Researcher: The target is a PTS system protein from Acidaminococcus.

Target sequence: MGFFNFHKKTELLAPMTGRVIPLEKVPDAVFSQKTLGEGAAIMPEDGLVTAPCDGTIAYVPDTKHAIALTSTKGVEVLIHVGIDTVSLQGEGFDALVKEGDSVSRGQGLLQVDLSLLASKKMNPVTPLVVTGGAASITLLQKEGTRVESGKDAIVSVKEEEE

Starting minibinder sequence: KRNYSKKELSEAADVAVEYFLLVNNSSEKEAEKVFKKAKKEVKKYMKKFSSLQKIKIAFMFEEKVAEIEDSITDHGKKYAKRFQIVINQ

Co-folded model of the target and the binder:
Amino acid sequence: MGFFNFHKKTELLAPMTGRVIPLEKVPDAVFSQKTLGEGAAIMPEDGLVTAPCDGTIAYVPDTKHAIALTSTKGVEVLIHVGIDTVSLQGEGFDALVKEGDSVSRGQGLLQVDLSLLASKKMNPVTPLVVTGGAASITLLQKEGTRVESGKDAIVSVKEEEE
Amino acid sequence: KRNYSKKELSEAADVAVEYFLLVNNSSEKEAEKVFKKAKKEVKKYMKKFSSLQKIKIAFMFEEKVAEIEDSITDHGKKYAKRFQIVINQ
């Protein structure tokens, strides 16, 4: 039973290098109330955003402050860089991918100018949220743990059956 | 779920902005009452969209509200976040 179920889990890697913040502590009600789903956030120390899993890019907003992707196993993930960063209108964000691209875990998705965010006194905390395709979610890292993008798993997802 | 074009999703965001403006343009005293009615209509309207489509609509809503920030009242700022939640519910 337990071994058989092992094959239905997807681990999501940290999308940025930094320290884990519980979603409940993100100062944005959209995320802290888990409206979009469960997950964790990273207080980033480096501006490279990487793919948490193999999948396809589902959406990159014109303002480039977020990426949505769907894993090869149907898990839907949203990565949102910073709080209220839509107001930057794309300044400080460089998309390395576009909607429809296939990506591999650890692949670069966005480059973020963290110095720019700091200069504008913006909070760079970055939620990773599972928005669909999940039967259950397990958080793998406790608050304050330093994780490396593309290397350390932060969320384990049990996929939905068809 | 039907595939909707970017234009159609943007039009859906415009609908949400219209409901938001009803709350934004009301007095602070009346805002919660107006919001509760608007919330029901937005939720009903959004049922036809998939999770991903709602996420796109919410981003477009946020962008559109940012474009009119000079028209946003102090209480409106709080309700804009609440509308982002409503779109995704």

Modeller: All the structures and binding outcomes here are computed predictions, not laboratory measurements.

Researcher: What does S51N do in the binder's third helix?

Modeller: Predicted binding is essentially unchanged, so the starting design remains the baseline. Ser51 has no consistent partner on the target, whereas asparagine forms a hydrogen bond to the backbone of target Thr131. That bond may only repay the cost of taking the polar groups out of water.

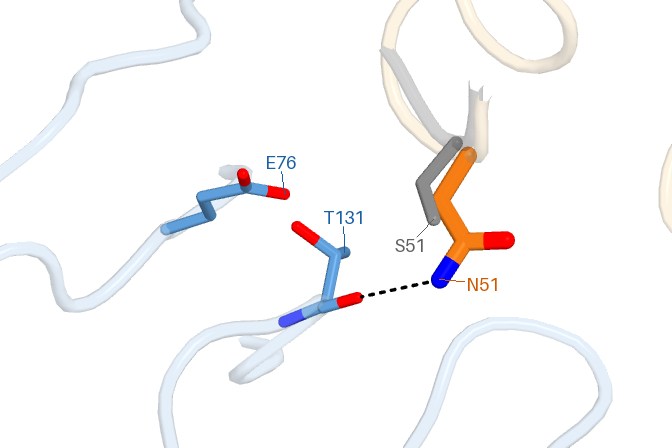
S51N beside target Glu76 and Thr131, with the old side chain in gray, the new one in orange and target residues in blue. Only one of the repeated predictions is pictured each time, with dashes for its possible hydrogen bonds; the discussion ignores those that don't recur across predictions.

Researcher: What about I55N, one turn along that helix?

Modeller: Predicted binding is sharply reduced. Binder Ile55 rests against Thr131 on a target strand, but with asparagine there is no reliable placement of the binder, so new contacts cannot be described. A reasonable inference is that this spot needs a nonpolar side chain.

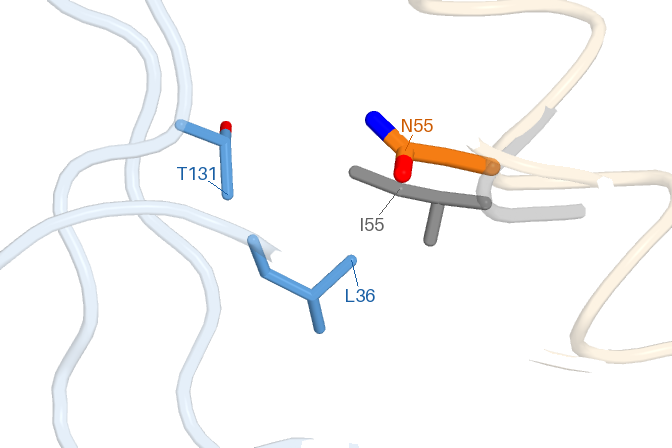
I55N with target Leu36 and Thr131.

Researcher: How does K81R fare in the fourth helix?

Modeller: It ranks lower than the baseline. Binder Lys81 lies against target Asp28 and forms salt bridges with both Asp28 and Asp84, on separate target loops. Arginine keeps only the Asp28 bridge, and binder Ile85 loses touch with target Ala29. The charge is the same, so arginine's longer reach and broader tip may fit this site less well.

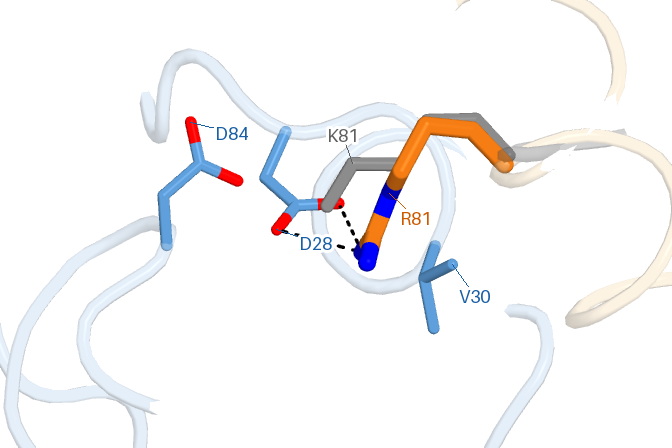
K81R with target Asp28, Val30 and Asp84.

Researcher: And Y19L, in the first helix?

Modeller: There is no appreciable change in predicted binding, and the mutation is not kept. Neither tyrosine nor leucine makes lasting contact with the target from here, which fits a position outside the interface.

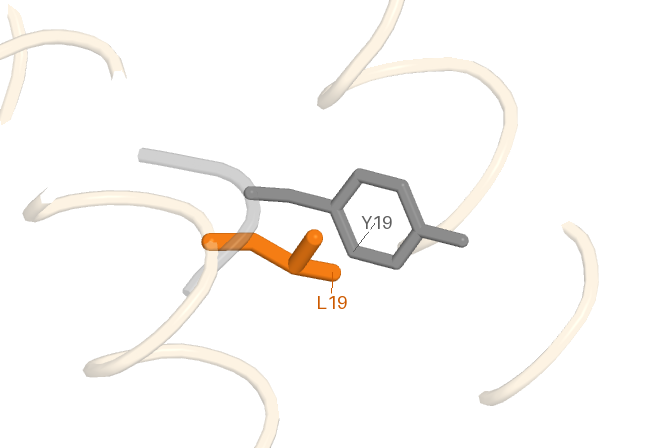
Y19L, with no target residue near enough to be drawn.

Researcher: What happens with K56W in the third helix?

Modeller: The predicted effect is strongly negative. Binder Lys56 lies along target Tyr59 and pairs its charge with target Glu99. Tryptophan touches target Ala58 and Tyr59 but cannot form the salt bridge, and binder Phe59 loses contact with target His65. Binder Lys6 picks up Glu99, apparently without making up the loss.

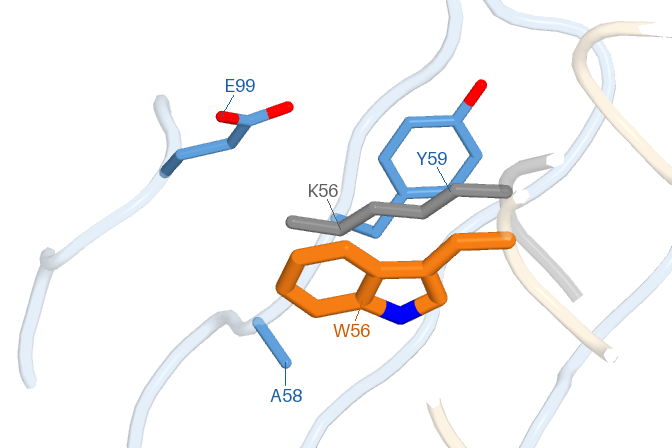
K56W with target Ala58, Tyr59 and Glu99.

Researcher: How does K81N compare with the baseline?

Modeller: It is predicted to diminish binding. The short, neutral asparagine only grazes target Asp28 and Val30, and the lysine's salt bridges disappear. Binder Glu62 is no longer close to the like-charged target Asp84, but any relief seems insufficient. Together with the arginine mutant, this suggests that both charge and shape matter at binder position 81.

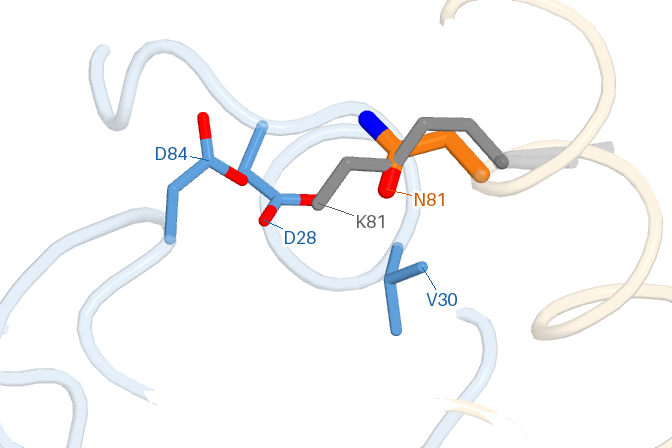
K81N alongside target Asp28, Val30 and Asp84.

Researcher: What does K56L give?

Modeller: A large reduction in predicted binding. Leucine still meets target Tyr59 but gives up the bridge to target Glu99. Elsewhere, binder Lys6 switches from target Asp62 to Glu99, binder Leu52 shifts from target Ala58 to Glu76, and binder Phe59 leaves target His65. Both hydrophobic replacements fall well short, suggesting that packing alone cannot stand in for this lysine.

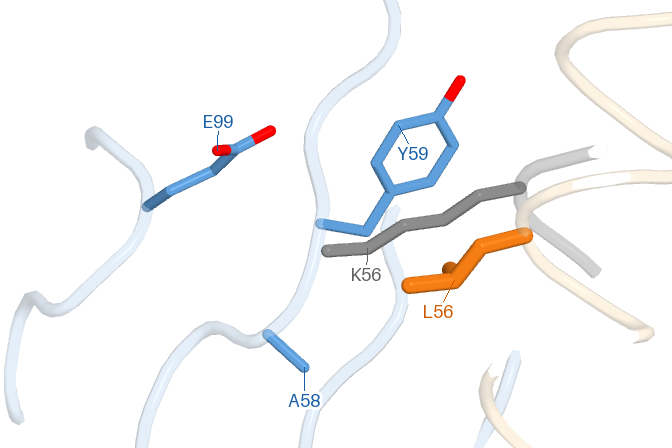
K56L beside target Ala58, Tyr59 and Glu99.

Researcher: What is the result of E62W, also in the third helix?

Modeller: The mutant ranks lower. Binder Glu62 touches target Val86 and sits near the negative charge of target Asp84. Tryptophan removes that like-charge pairing and keeps the Val86 contact, so the contacts alone don't explain the drop. Its bulky ring may suit this partly polar site poorly.

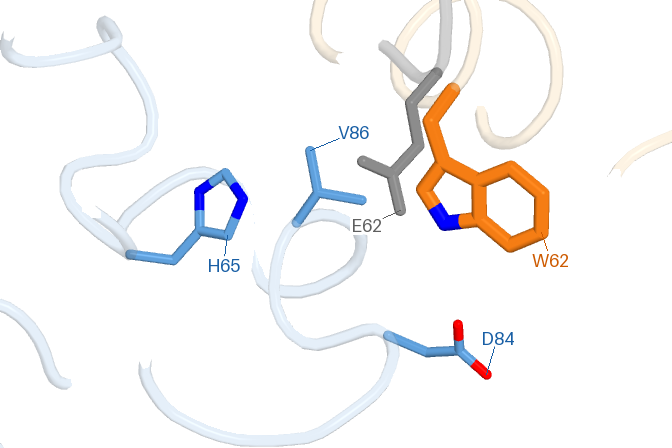
E62W with target His65, Asp84 and Val86.

Researcher: And N88E, near the end of the fourth helix?

Modeller: Predicted binding is reduced. Asparagine and glutamate both lean on target Leu36, and binder Gln89 gains a contact with target Thr35. No lost contact accounts for the result, though placing a charge against a nonpolar leucine could be costly.

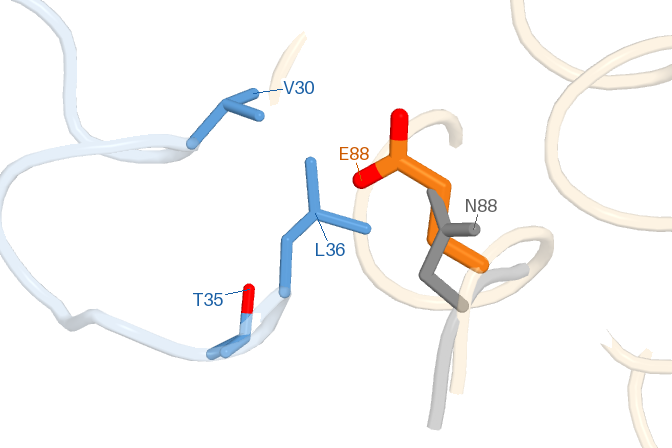
N88E with target Val30, Thr35 and Leu36.

Researcher: Where does I85S rank, a turn earlier in that helix?

Modeller: Lower than the baseline. Binder Ile85 covers target Ala29, Val30 and Thr35. Serine reaches only Thr35, with which it forms a hydrogen bond. Meanwhile, binder Glu62 trades its proximity to target Asp84 for a hydrogen bond to target His65, and binder Ala66 meets target Val86. The lost nonpolar packing against the target helix probably outweighs these gains.

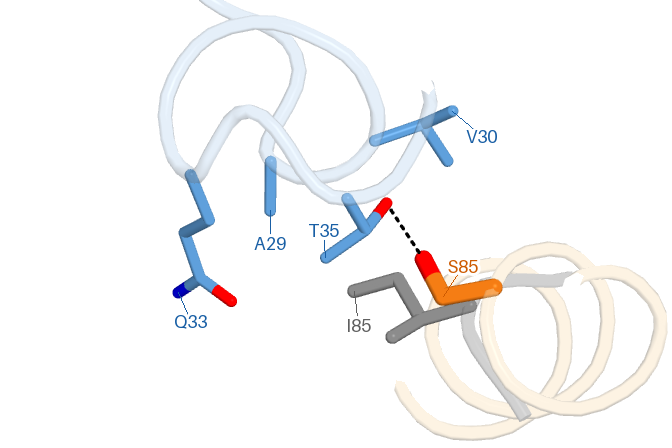
I85S with target Ala29, Val30, Gln33 and Thr35.

Researcher: What does I55T do?

Modeller: Its predicted effect is negative. Threonine is branched like isoleucine but smaller and more polar, and it loses the hold on target Thr131 without finding another. Binder Ile85 also parts from target Ala29. Binder Glu62 again leaves target Asp84 and bonds to target His65, which apparently does not compensate.

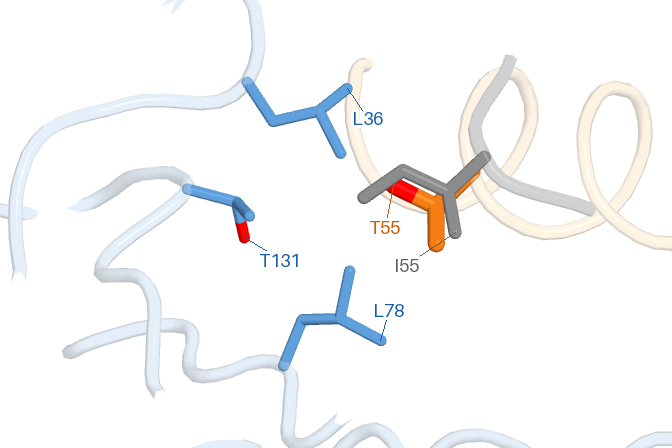
I55T with target Leu36, Leu78 and Thr131.

Researcher: And I55V at the same position?

Modeller: Predicted binding is reduced here too, so the baseline is still the starting design. Valine keeps the contact with target Thr131 and adds target Leu78, while binder Glu62 gains a hydrogen bond to target His65. These contacts don't explain the loss. Across the three replacements, isoleucine's size seems to matter along with its nonpolar character.

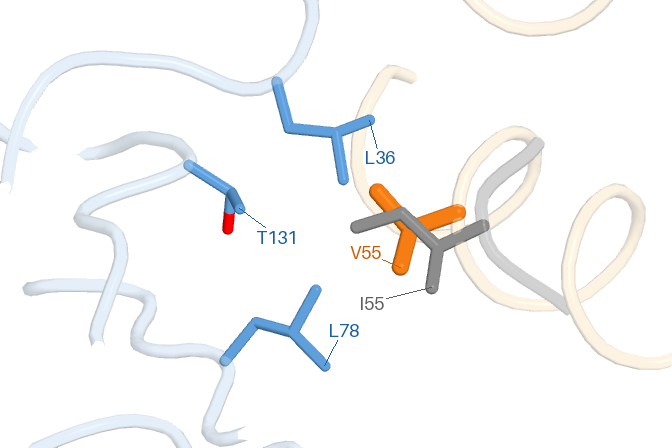
I55V beside target Leu36, Leu78 and Thr131.

Researcher: How does E62Q fare?

Modeller: It is predicted to boost binding and becomes the baseline. Glutamine preserves glutamate's shape and its contact with target Val86, without putting a negative charge beside target Asp84. Charge relief may help in this setting, although the tryptophan mutant shows that neutrality alone is not enough. The gain comes even though binder Leu52 loses target Ala58 and binder Lys56 loses its bridge to target Glu99, so that bridge may be only part of the lysine's value.

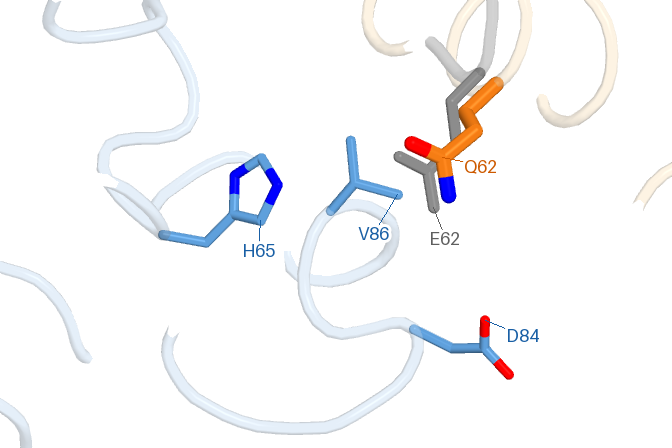
E62Q with target His65, Asp84 and Val86.

Researcher: With Gln62 in the binder, what does Q84M do in the fourth helix?

Modeller: It reduces predicted binding and is not kept. Binder Gln84 only brushes target Val30, while methionine settles against it. The contacts from binder Leu52 to target Ala58 and binder Lys56 to target Glu99 return, and binder Glu63 forms a hydrogen bond to the backbone of target Asp62. These gains leave the outcome unexplained: a fuller-looking interface need not rank higher.

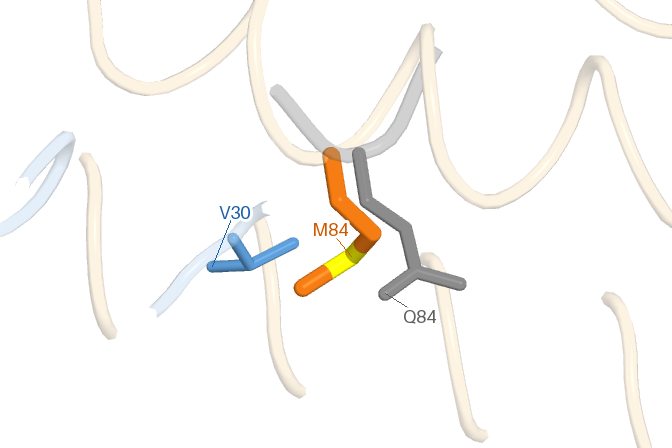
Q84M with target Val30.

Researcher: What about A58M in the third helix?

Modeller: Predicted binding is improved, making E62Q+A58M the baseline. Binder Ala58 has no regular contact with the target, but methionine extends to target Val30, and binder Ile85 regains contact with target Thr35. The long, flexible side chain plausibly fills nonpolar space that alanine cannot reach.

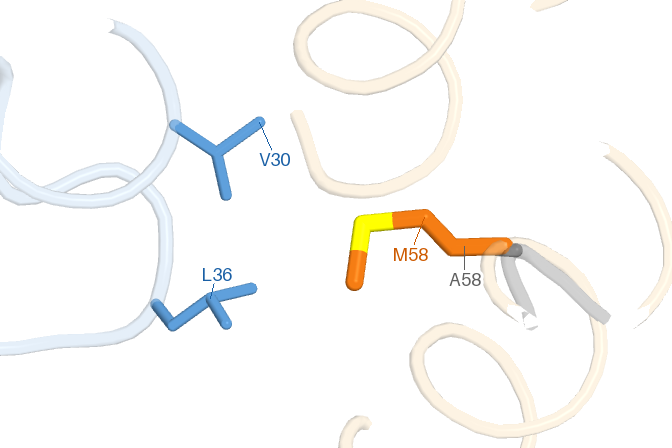
A58M with target Val30 and Leu36.

Researcher: And F59L, right next to it?

Modeller: This mutant ranks higher, and the mutation joins the baseline. Binder Phe59 contacts target Tyr59, Pro61, His65, Ala66 and His80, of which leucine keeps only Tyr59 and Ala66. Around it, binder Ser51 gains a hydrogen bond to target Glu76, binder Lys56 recovers its bridge to target Glu99, and binder Leu52 moves from target Tyr59 to Ala58. Binder Met58 loses target Val30. The smaller side chain may let the helix sit better against the target's strands.

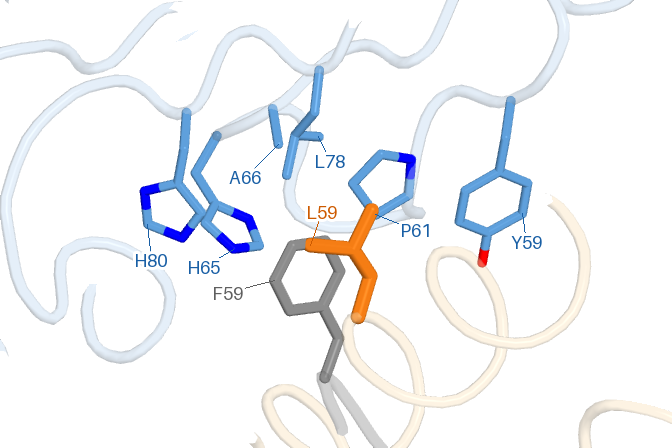
F59L with target Tyr59, Pro61, His65, Ala66, Leu78 and His80.

Researcher: What happens with Q62E, which restores the binder's glutamate?

Modeller: Predicted binding stays about the same, so glutamine is retained. In this baseline, binder Gln62 forms hydrogen bonds to target His65 and His80 and touches target Val86. Glutamate does all of that and also rests against His65, with no close approach to target Asp84. Glutamine's earlier advantage therefore seems to depend on the surrounding residues.

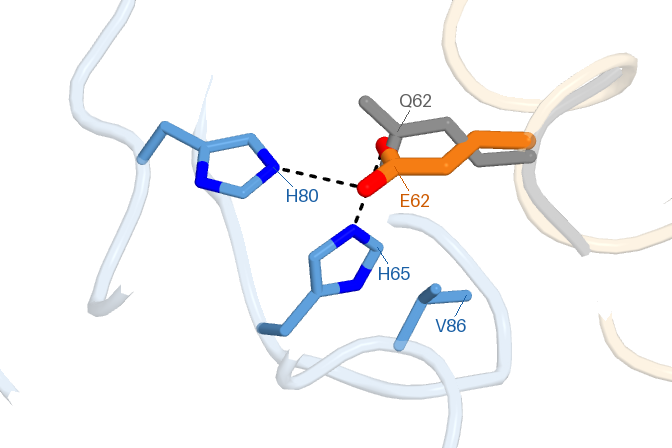
Q62E with target His65, His80 and Val86.

Researcher: Which design ranks highest overall?

Modeller: E62Q+A58M+F59L, which ranks far above the start and has a confidently predicted interface.

Its sequence: KRNYSKKELSEAADVAVEYFLLVNNSSEKEAEKVFKKAKKEVKKYMKKFSSLQKIKIMLMFQEKVAEIEDSITDHGKKYAKRFQIVINQ

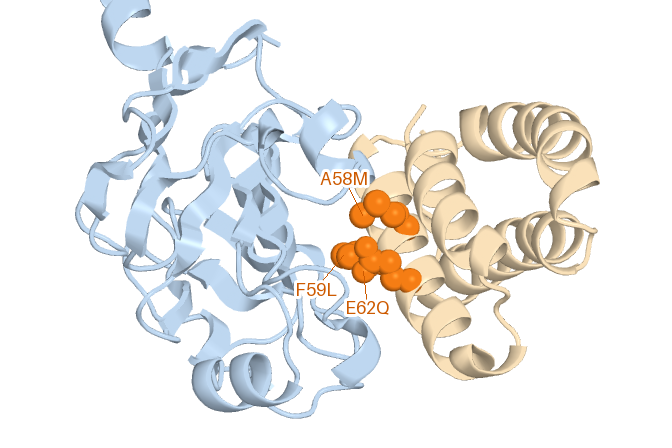
The whole final complex, with the target in pale blue, the binder in pale orange and the E62Q+A58M+F59L side chains as orange spheres.

Researcher: What does this target want from a binder?

Modeller: The predictions favor a nonpolar center on the binder's third and fourth helices, with lysines facing the target's acidic loops. In the final model, binder Ile55 meets target Leu36, Leu78 and Thr131, while binder Ile85 covers target Ala29, Val30 and Thr35. Binder position 58 favors methionine over alanine, now resting on target Leu36, and position 59 favors leucine over phenylalanine against target Tyr59 and Ala66.

Around that center, binder Lys56 pairs with target Glu99 and lies along target Tyr59, and binder Lys81 bridges target Asp28 and Asp84. Binder position 62 suits a medium-length polar side chain that can bond to target His65 and His80. Glutamine and glutamate do about equally well once Met58 and Leu59 are in the binder.

On the binder, the predictions argue against smaller or polar replacements for Ile55, serine at 85, hydrophobic replacements for Lys56, and arginine or asparagine at 81. They also disfavor tryptophan at 62, methionine at 84 and glutamate at 88.